# A nanobody interface with a bacterial YdhG-like protein

The target is a bacterial protein containing a YdhG-like domain. The site in question combines helices and neighbouring loops from two parts of the chain, one of them the C-terminal end.

Target sequence: MAKRRKPWVHTPPKPAKPTVPAALRKDVEARARELVESVLKPLHVKPPPDDEGFNYIVDIGTKWYRSYFYLFATYRSPGPTALSPSFEAKFARMEYTGANRFNLAFMRHTGQWVELYSDLTVDQCLQAIKDHPSFIP

The binder is a nanobody (VHH), which meets the site with its three CDR loops and part of its framework.

Starting sequence: EVQLVESGGGLVQPGRSLTLSCAASGFISRRDTDGWYRQAPGKQRELVAAIRGRNPYYADSVKGRFTISRDNAKNSIYLQMNSLRPEDTALYYCARVQWTDDRKESVWGQGTQVTVSS

Predicted starting complex, target first:
Amino acid sequence: MAKRRKPWVHTPPKPAKPTVPAALRKDVEARARELVESVLKPLHVKPPPDDEGFNYIVDIGTKWYRSYFYLFATYRSPGPTALSPSFEAKFARMEYTGANRFNLAFMRHTGQWVELYSDLTVDQCLQAIKDHPSFIP
Amino acid sequence: EVQLVESGGGLVQPGRSLTLSCAASGFISRRDTDGWYRQAPGKQRELVAAIRGRNPYYADSVKGRFTISRDNAKNSIYLQMNSLRPEDTALYYCARVQWTDDRKESVWGQGTQVTVSS
Repeated sequence: MAKRRKPWVHTPPKPAKPTVPAALRKDVEARARELVESVLKPLHVKPPPDDEGFNYIVDIGTKWYRSYFYLFATYRSPGPTALSPSFEAKFARMEYTGANRFNLAFMRHTGQWVELYSDLTVDQCLQAIKDHPSFIP
Repeated sequence: EVQLVESGGGLVQPGRSLTLSCAASGFISRRDTDGWYRQAPGKQRELVAAIRGRNPYYADSVKGRFTISRDNAKNSIYLQMNSLRPEDTALYYCARVQWTDDRKESVWGQGTQVTVSS
């Protein structure tokens, strides 16, 4: 008696990530810019002439990539062993999951994203980025 | 390796002043961000004031009344609280975000209670 071959088993593809509505994209950009300009830059971005030899933050920005919204800091690298005069480091990520909701992650020192909260509103994400130390660049 | 110990909390009448102190047991780096956070009953913890290098930040609710400072020689962080109001009643925490060998870590104190009541 011939044994039947096991059929090929497909794992279903992951659901496509939802598209971020254009109005929500602009709203998140505007509200995140307010947080960056009113809170994050005043605290973290000043030209401190006394910080010679260490990397220091010269700017904080935001950007969309598909369903992800990032906050990133631009560092100057003044040391003699630096591979580049500056670099960017992402420190917060908002992942759009539909229905105006987001998962919020911070960057671990190992370069891994760690999801801290899920299913947050835009306001809740920005409040956590302001108030939770894991998001300090 | 770093430990933070707060002191200076207490019960005071509205309009009075308190100074909170935070003694750190480890090395202070100018890259470190030190802050005072507070949590009132039934509310989320919120940033009150922070300092990185010589750059202070204050929450709108405390601007003009509170002053953060850092004394690197004494390895201490201070919060001068003037014109205290009942809504300033909270458990106050000192926290440091520090970089050690390219590792970002958060260190918290145990908190000191500030109660502003008639």

Residues are numbered sequentially along each chain, not by an antibody scheme. All structures and outcomes here are computed predictions, and none has been checked by experiment. Each round makes one or more replacements in the current lead, the best design so far, and compares the variant with it.

## Arginine and lysine in the binding loops

Round 1 tests K104R in CDR3. Following this replacement, the binder is predicted to hold the target less tightly. Binder Lys104 hydrogen-bonds to the backbone of target Ser134 and Ile136, whereas the arginine variant has no reliably modelled position on the target. Charge is conserved, so the compact amino group of lysine may suit this backbone better than a broad guanidinium. Lys104 stays.

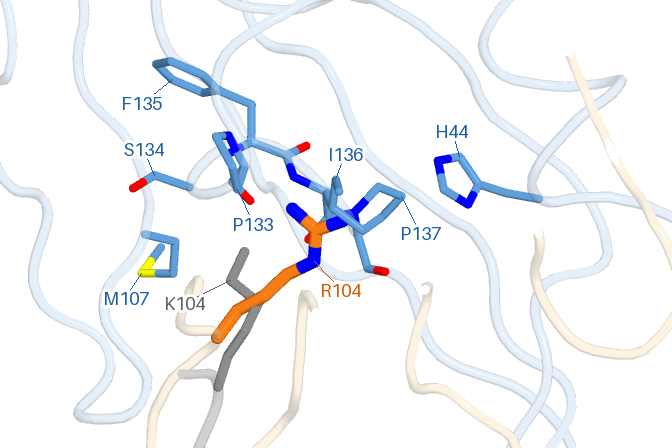
K104R is overlaid on the earlier design's pose, with the old side chain in gray, the new one in orange and target residues, including Ser134 and Ile136, in blue. Each close-up shows one of several predicted models, with close polar atoms joined by dashes; only those that persist from model to model count as bonds in the text.

Round 2 pairs R31K in CDR1 with S106R in CDR3, giving a worse predicted binder than the current lead. Binder Arg31 rests against target Phe54, and binder Ser106 grazes target Pro133 and Ser134. The variant's placement is uncertain. Lysine may cover an aromatic ring less well, or arginine may crowd position 106, but the effects cannot be separated. Neither replacement is kept.

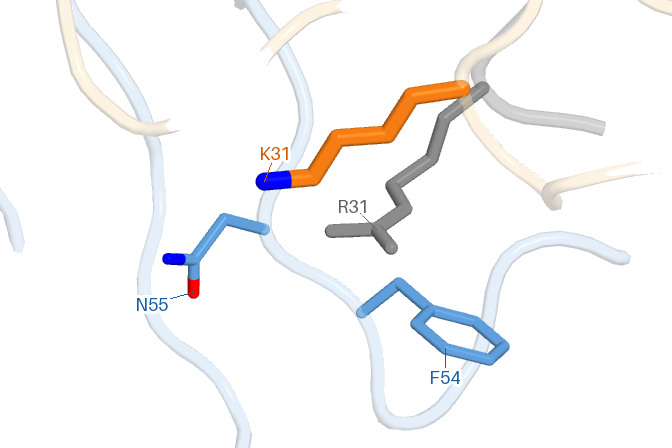
R31K is overlaid on the earlier pose beside target Phe54 and Asn55.

Round 3 tries R52V in CDR2. If it goes ahead, the current lead is expected to remain the better binder. Binder Arg52 lies against target His44 and hydrogen-bonds to it and to the backbone of target Pro137, bridging both parts of the site. Valine lacks the reach and polar groups for this, which may explain why no dependable complex emerges. Arg52 is retained.

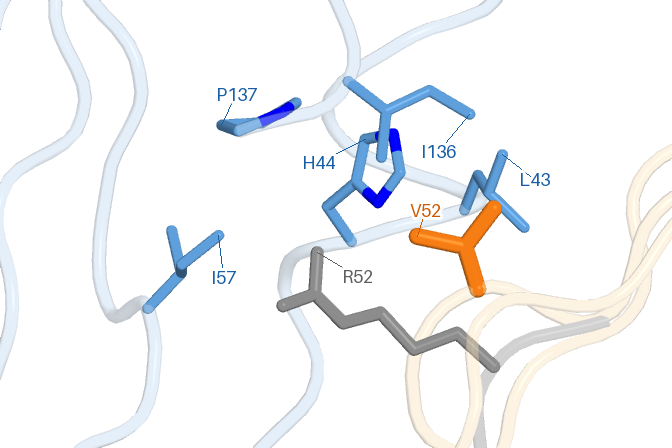
R52V is overlaid on the earlier pose near target Leu43, His44, Ile136 and Pro137.

Round 4 introduces R103G in CDR3, after which binding is predicted to weaken. Binder Arg103 leans on target His109, while the glycine variant cannot be placed with confidence. Removing the side chain presumably gives up that contact and may also loosen the loop. The starting design remains the current lead.

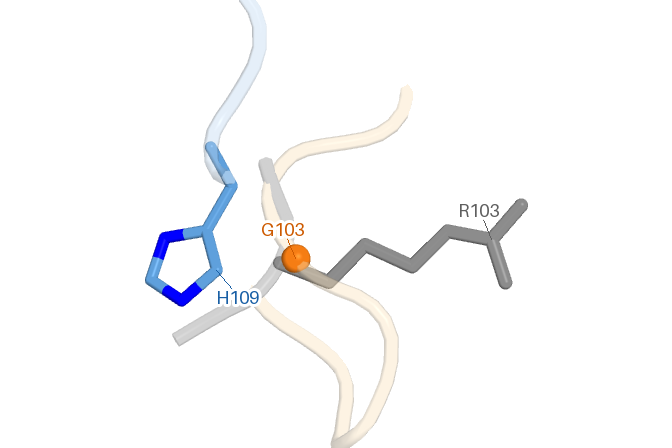
R103G is shown with target His109.

## The backbones of CDR2 and CDR3

Round 5 makes P56T in CDR2, and the variant is modelled as a far better binder than the current lead. Binder Pro56 has no consistent target contact, and Thr56 only brushes target Leu43. Next door, however, binder Asn55 gains a hydrogen bond to the backbone of Leu43. Proline restricts backbone geometry, so its replacement plausibly lets the loop present Asn55 more favorably. P56T is carried forward.

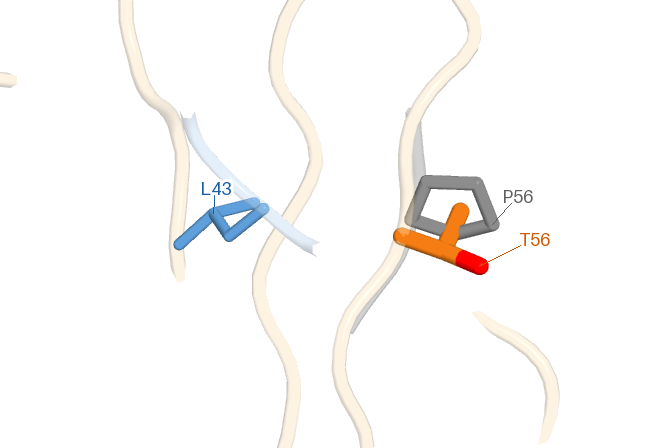
P56T is shown with target Leu43.

Round 6 tests D102G in CDR3. If it is made, the current lead keeps the advantage in predicted binding. Aspartate and glycine alike make only marginal contact with target His109, but binder Arg31 loses its packing against target Phe54. An indirect effect on loop shape is possible, although the local contacts do not explain the result. Asp102 stays.

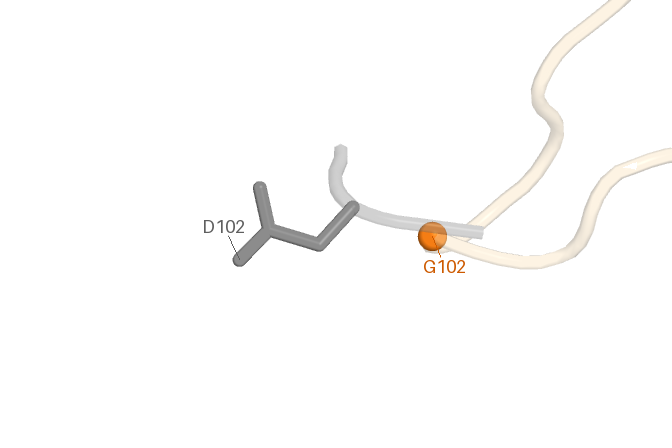
D102G is shown with no target residue close enough to be drawn.

## Side chains facing the target's nonpolar surface

Round 7 combines R31Y in CDR1 with A50Y in CDR2. Following these replacements, the binder is expected to bind far less tightly. In the current lead, Arg31 meets target Phe54 and Ala50 sits against target Leu43; the variant has no trustworthy docked arrangement. A tyrosine ring may not fit where alanine's methyl group does, though R31Y could also contribute. Both are set aside.

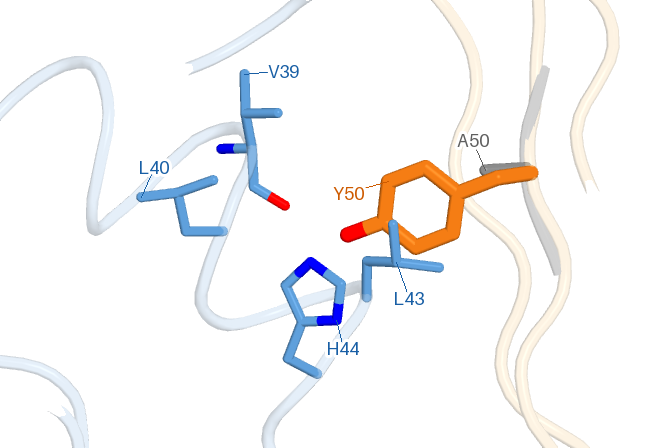
A50Y is overlaid on the earlier pose among target Val39, Leu40, Leu43 and His44.

Round 8 joins R31M in CDR1 to W99V in CDR3, producing a far worse predicted binder than the current lead. Beforehand, binder Arg31 contacts target Phe54 and binder Trp99 lies against target Pro137. Afterwards, the binding geometry is uncertain. Aromatic faces pair well with proline rings, and valine offers much less surface, but the loss cannot be assigned to either replacement alone. Neither is adopted.

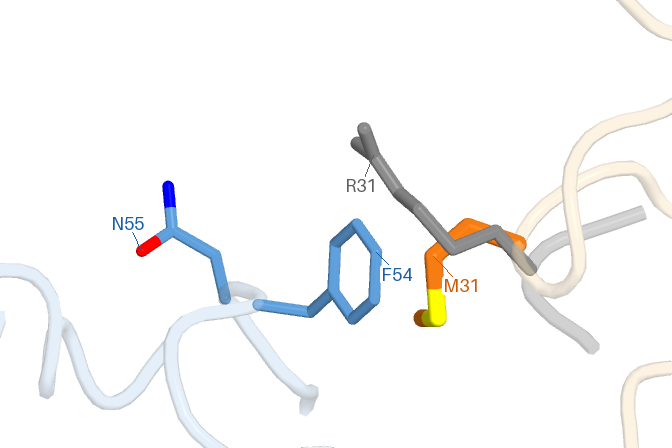
R31M is shown with target Phe54 and Asn55.

Round 9 tries T33V in CDR1. If it goes ahead, the current lead is predicted to be outperformed as a binder. Both side chains pack against target Ile136. Valine keeps threonine's branched shape while exchanging a hydroxyl for a methyl, probably a better match for isoleucine's hydrocarbon surface. The gain comes even though binder Arg31 loses its contact with target Phe54. T33V joins P56T in the current lead.

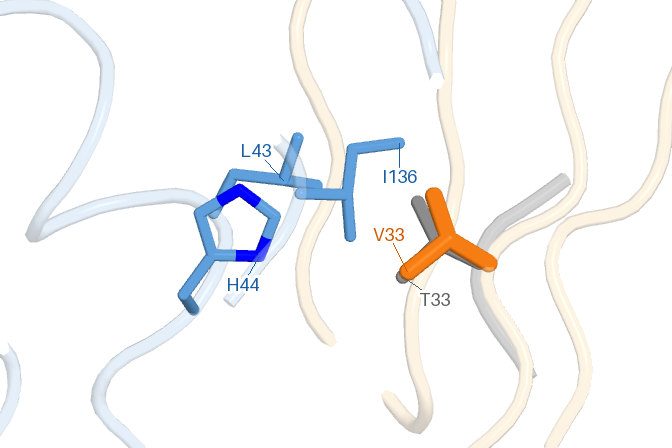
T33V is shown with target Leu43, His44 and Ile136.

Round 10 introduces V97Y in CDR3, after which computed binding is far weaker. Like binder Val97, the tyrosine contacts target Pro133 and Ile136, but binder Arg52 no longer packs against target His44. The larger ring may keep its own partners at the cost of disturbing the surrounding fit. Val97 is retained.

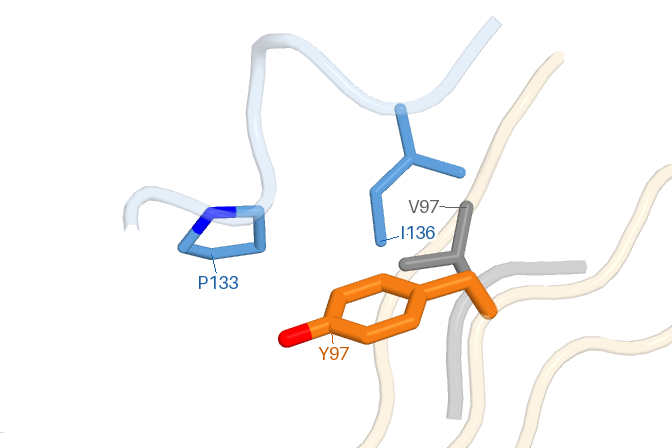
V97Y is shown with target Pro133 and Ile136.

Round 11 makes Y57W in CDR2, and this variant is a far worse predicted binder than the current lead. Tryptophan preserves tyrosine's contacts with target Val39 and Leu43 and adds a hydrogen bond to the backbone of target Ser38. Binder Ser106 also settles against target Pro133. However, binder Asn55 loses both its packing against target Pro42 and its hydrogen bond to that residue's backbone. The bulkier ring may shift CDR2 at a cost that the new contacts do not repay. Tyr57 stays.

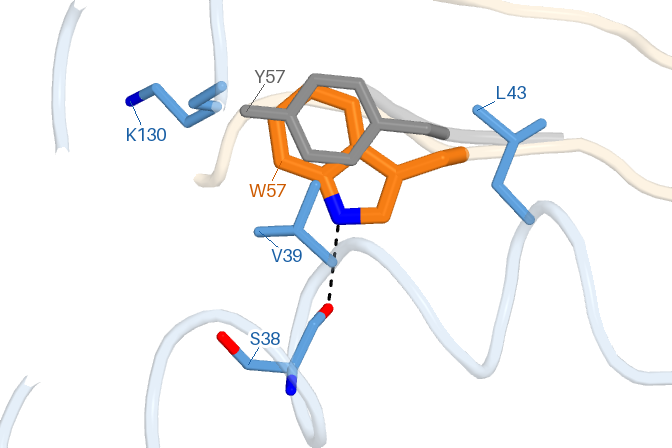
Y57W is shown with target Ser38, Val39, Leu43 and Lys130.

## Along CDR1 and CDR3

Round 12 pairs D32A in CDR1 with S106V in CDR3. If both are made, the variant is expected to surpass the current lead in binding. Binder position 32 has no stable target contact in either form. Where Ser106 only grazes target Pro133, Val106 packs against it, and binder Arg31 regains target Phe54. Better nonpolar coverage of the proline is a plausible cause, as is an adjustment of CDR1 on losing the aspartate. Neither replacement is tested alone, and both are carried forward.

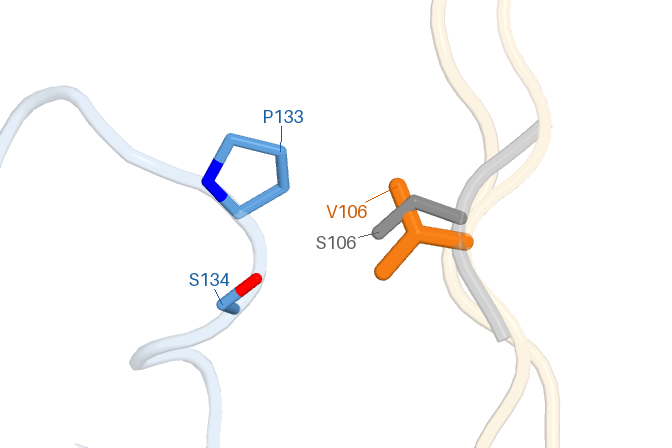
S106V is shown with target Pro133 and Ser134.

Round 13 combines R31S in CDR1 with V97L in CDR3. Following these replacements, predicted binding is far weaker. Binder Ser31 does not maintain arginine's contact with target Phe54, and binder Leu97 keeps target Ile136 but loses Pro133. Together with round 10, this suggests that position 97 suits valine's compact shape, although R31S may share the responsibility here. The pair is dropped.

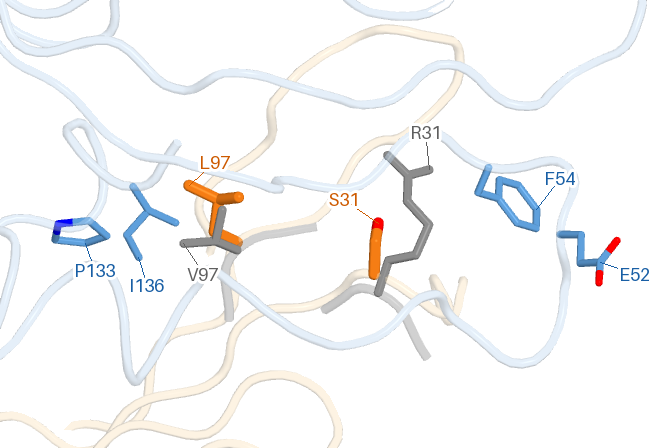
V97L and R31S are shown with target Glu52, Phe54, Pro133 and Ile136.

Round 14 places D102P and K104Y in CDR3, giving a far worse modelled binder than the current lead. Binder Asp102 only brushes target His109, whereas Pro102 hydrogen-bonds to it through the binder backbone. Tyr104 rests on His109 and bonds to the backbone of target Pro133. Gone are lysine's hydrogen bonds to the backbone of target Ser134 and Ile136, and its packing against Ser134. As in round 1, those interactions seem hard to replace, though proline could also strain the loop. Neither replacement is kept.

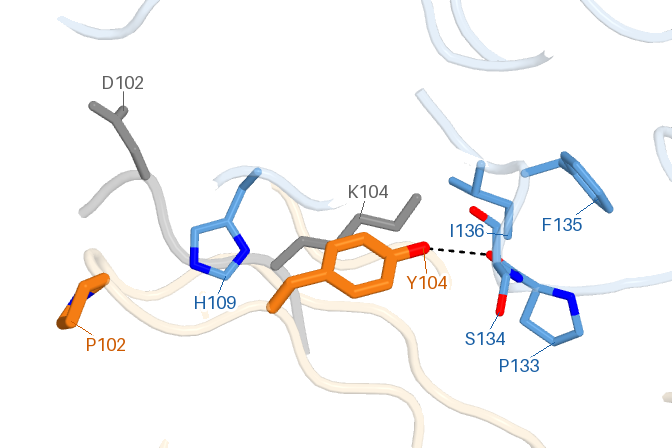
K104Y and D102P are shown with target His109 and the stretch from Pro133 to Ile136.

Round 15 tests R30E in CDR1. If it goes ahead, the current lead is predicted to be roughly matched as a binder. Neither side chain has a lasting target contact, which may be why the charge reversal is tolerated. Binder Asn55 loses its packing against target Pro42 without evident cost. The current lead stands.

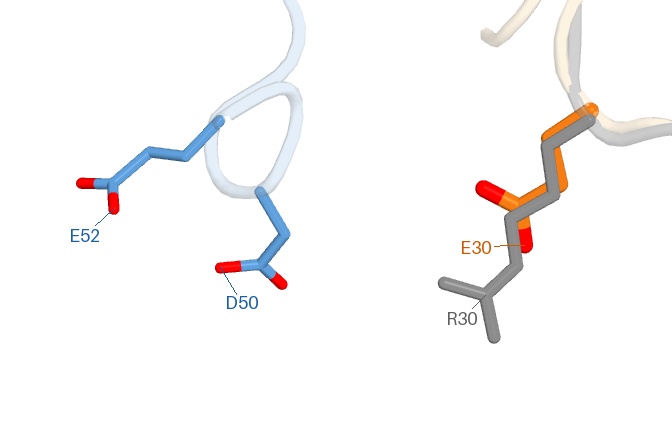
R30E is shown with target Asp50 and Glu52.

## The interface as a whole

The best design overall is that of round 12. It carries D32A, T33V, P56T and S106V, has a confidently modelled interface, and is predicted to bind far better than the starting design.

Final sequence: EVQLVESGGGLVQPGRSLTLSCAASGFISRRAVDGWYRQAPGKQRELVAAIRGRNTYYADSVKGRFTISRDNAKNSIYLQMNSLRPEDTALYYCARVQWTDDRKEVVWGQGTQVTVSS

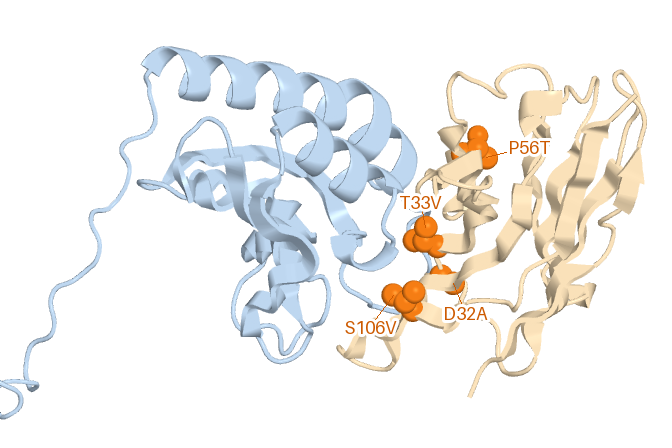
The final complex is shown with the target in pale blue, the binder in pale orange and the side chains that differ from the start as orange spheres.

The predictions favor closely fitted packing over two nonpolar patches. At the target's C-terminal end, binder Val33, Val97 and Val106 cover target Pro133 and Ile136, while framework Tyr37 and Trp108 also meet Pro133 and binder Trp99 meets target Pro137. At the other patch, binder Ala50 and Tyr57 together cover target Val39 and Leu43.

They also favor polar groups that reach the target's backbone. Binder Lys104 bonds to Ser134 and Ile136, and binder Arg52 links Pro137 to the His44 side chain. Binder Asn55 bonds to Pro42, Leu43 and Val45, apparently helped by threonine in place of proline at position 56. Binder Leu47 and Arg103 add contacts with target Asp131 and His109 respectively. The contact of binder Arg31 with target Phe54 is of less certain value, since one improved variant lacks it.

The predictions argue against enlarging binder Val97 or Tyr57, shortening Arg52 or Arg103, putting glycine at position 102, or exchanging Lys104 even for arginine. They favor compact nonpolar side chains against target Pro133 and Ile136, with the surrounding hydrogen bonds left intact.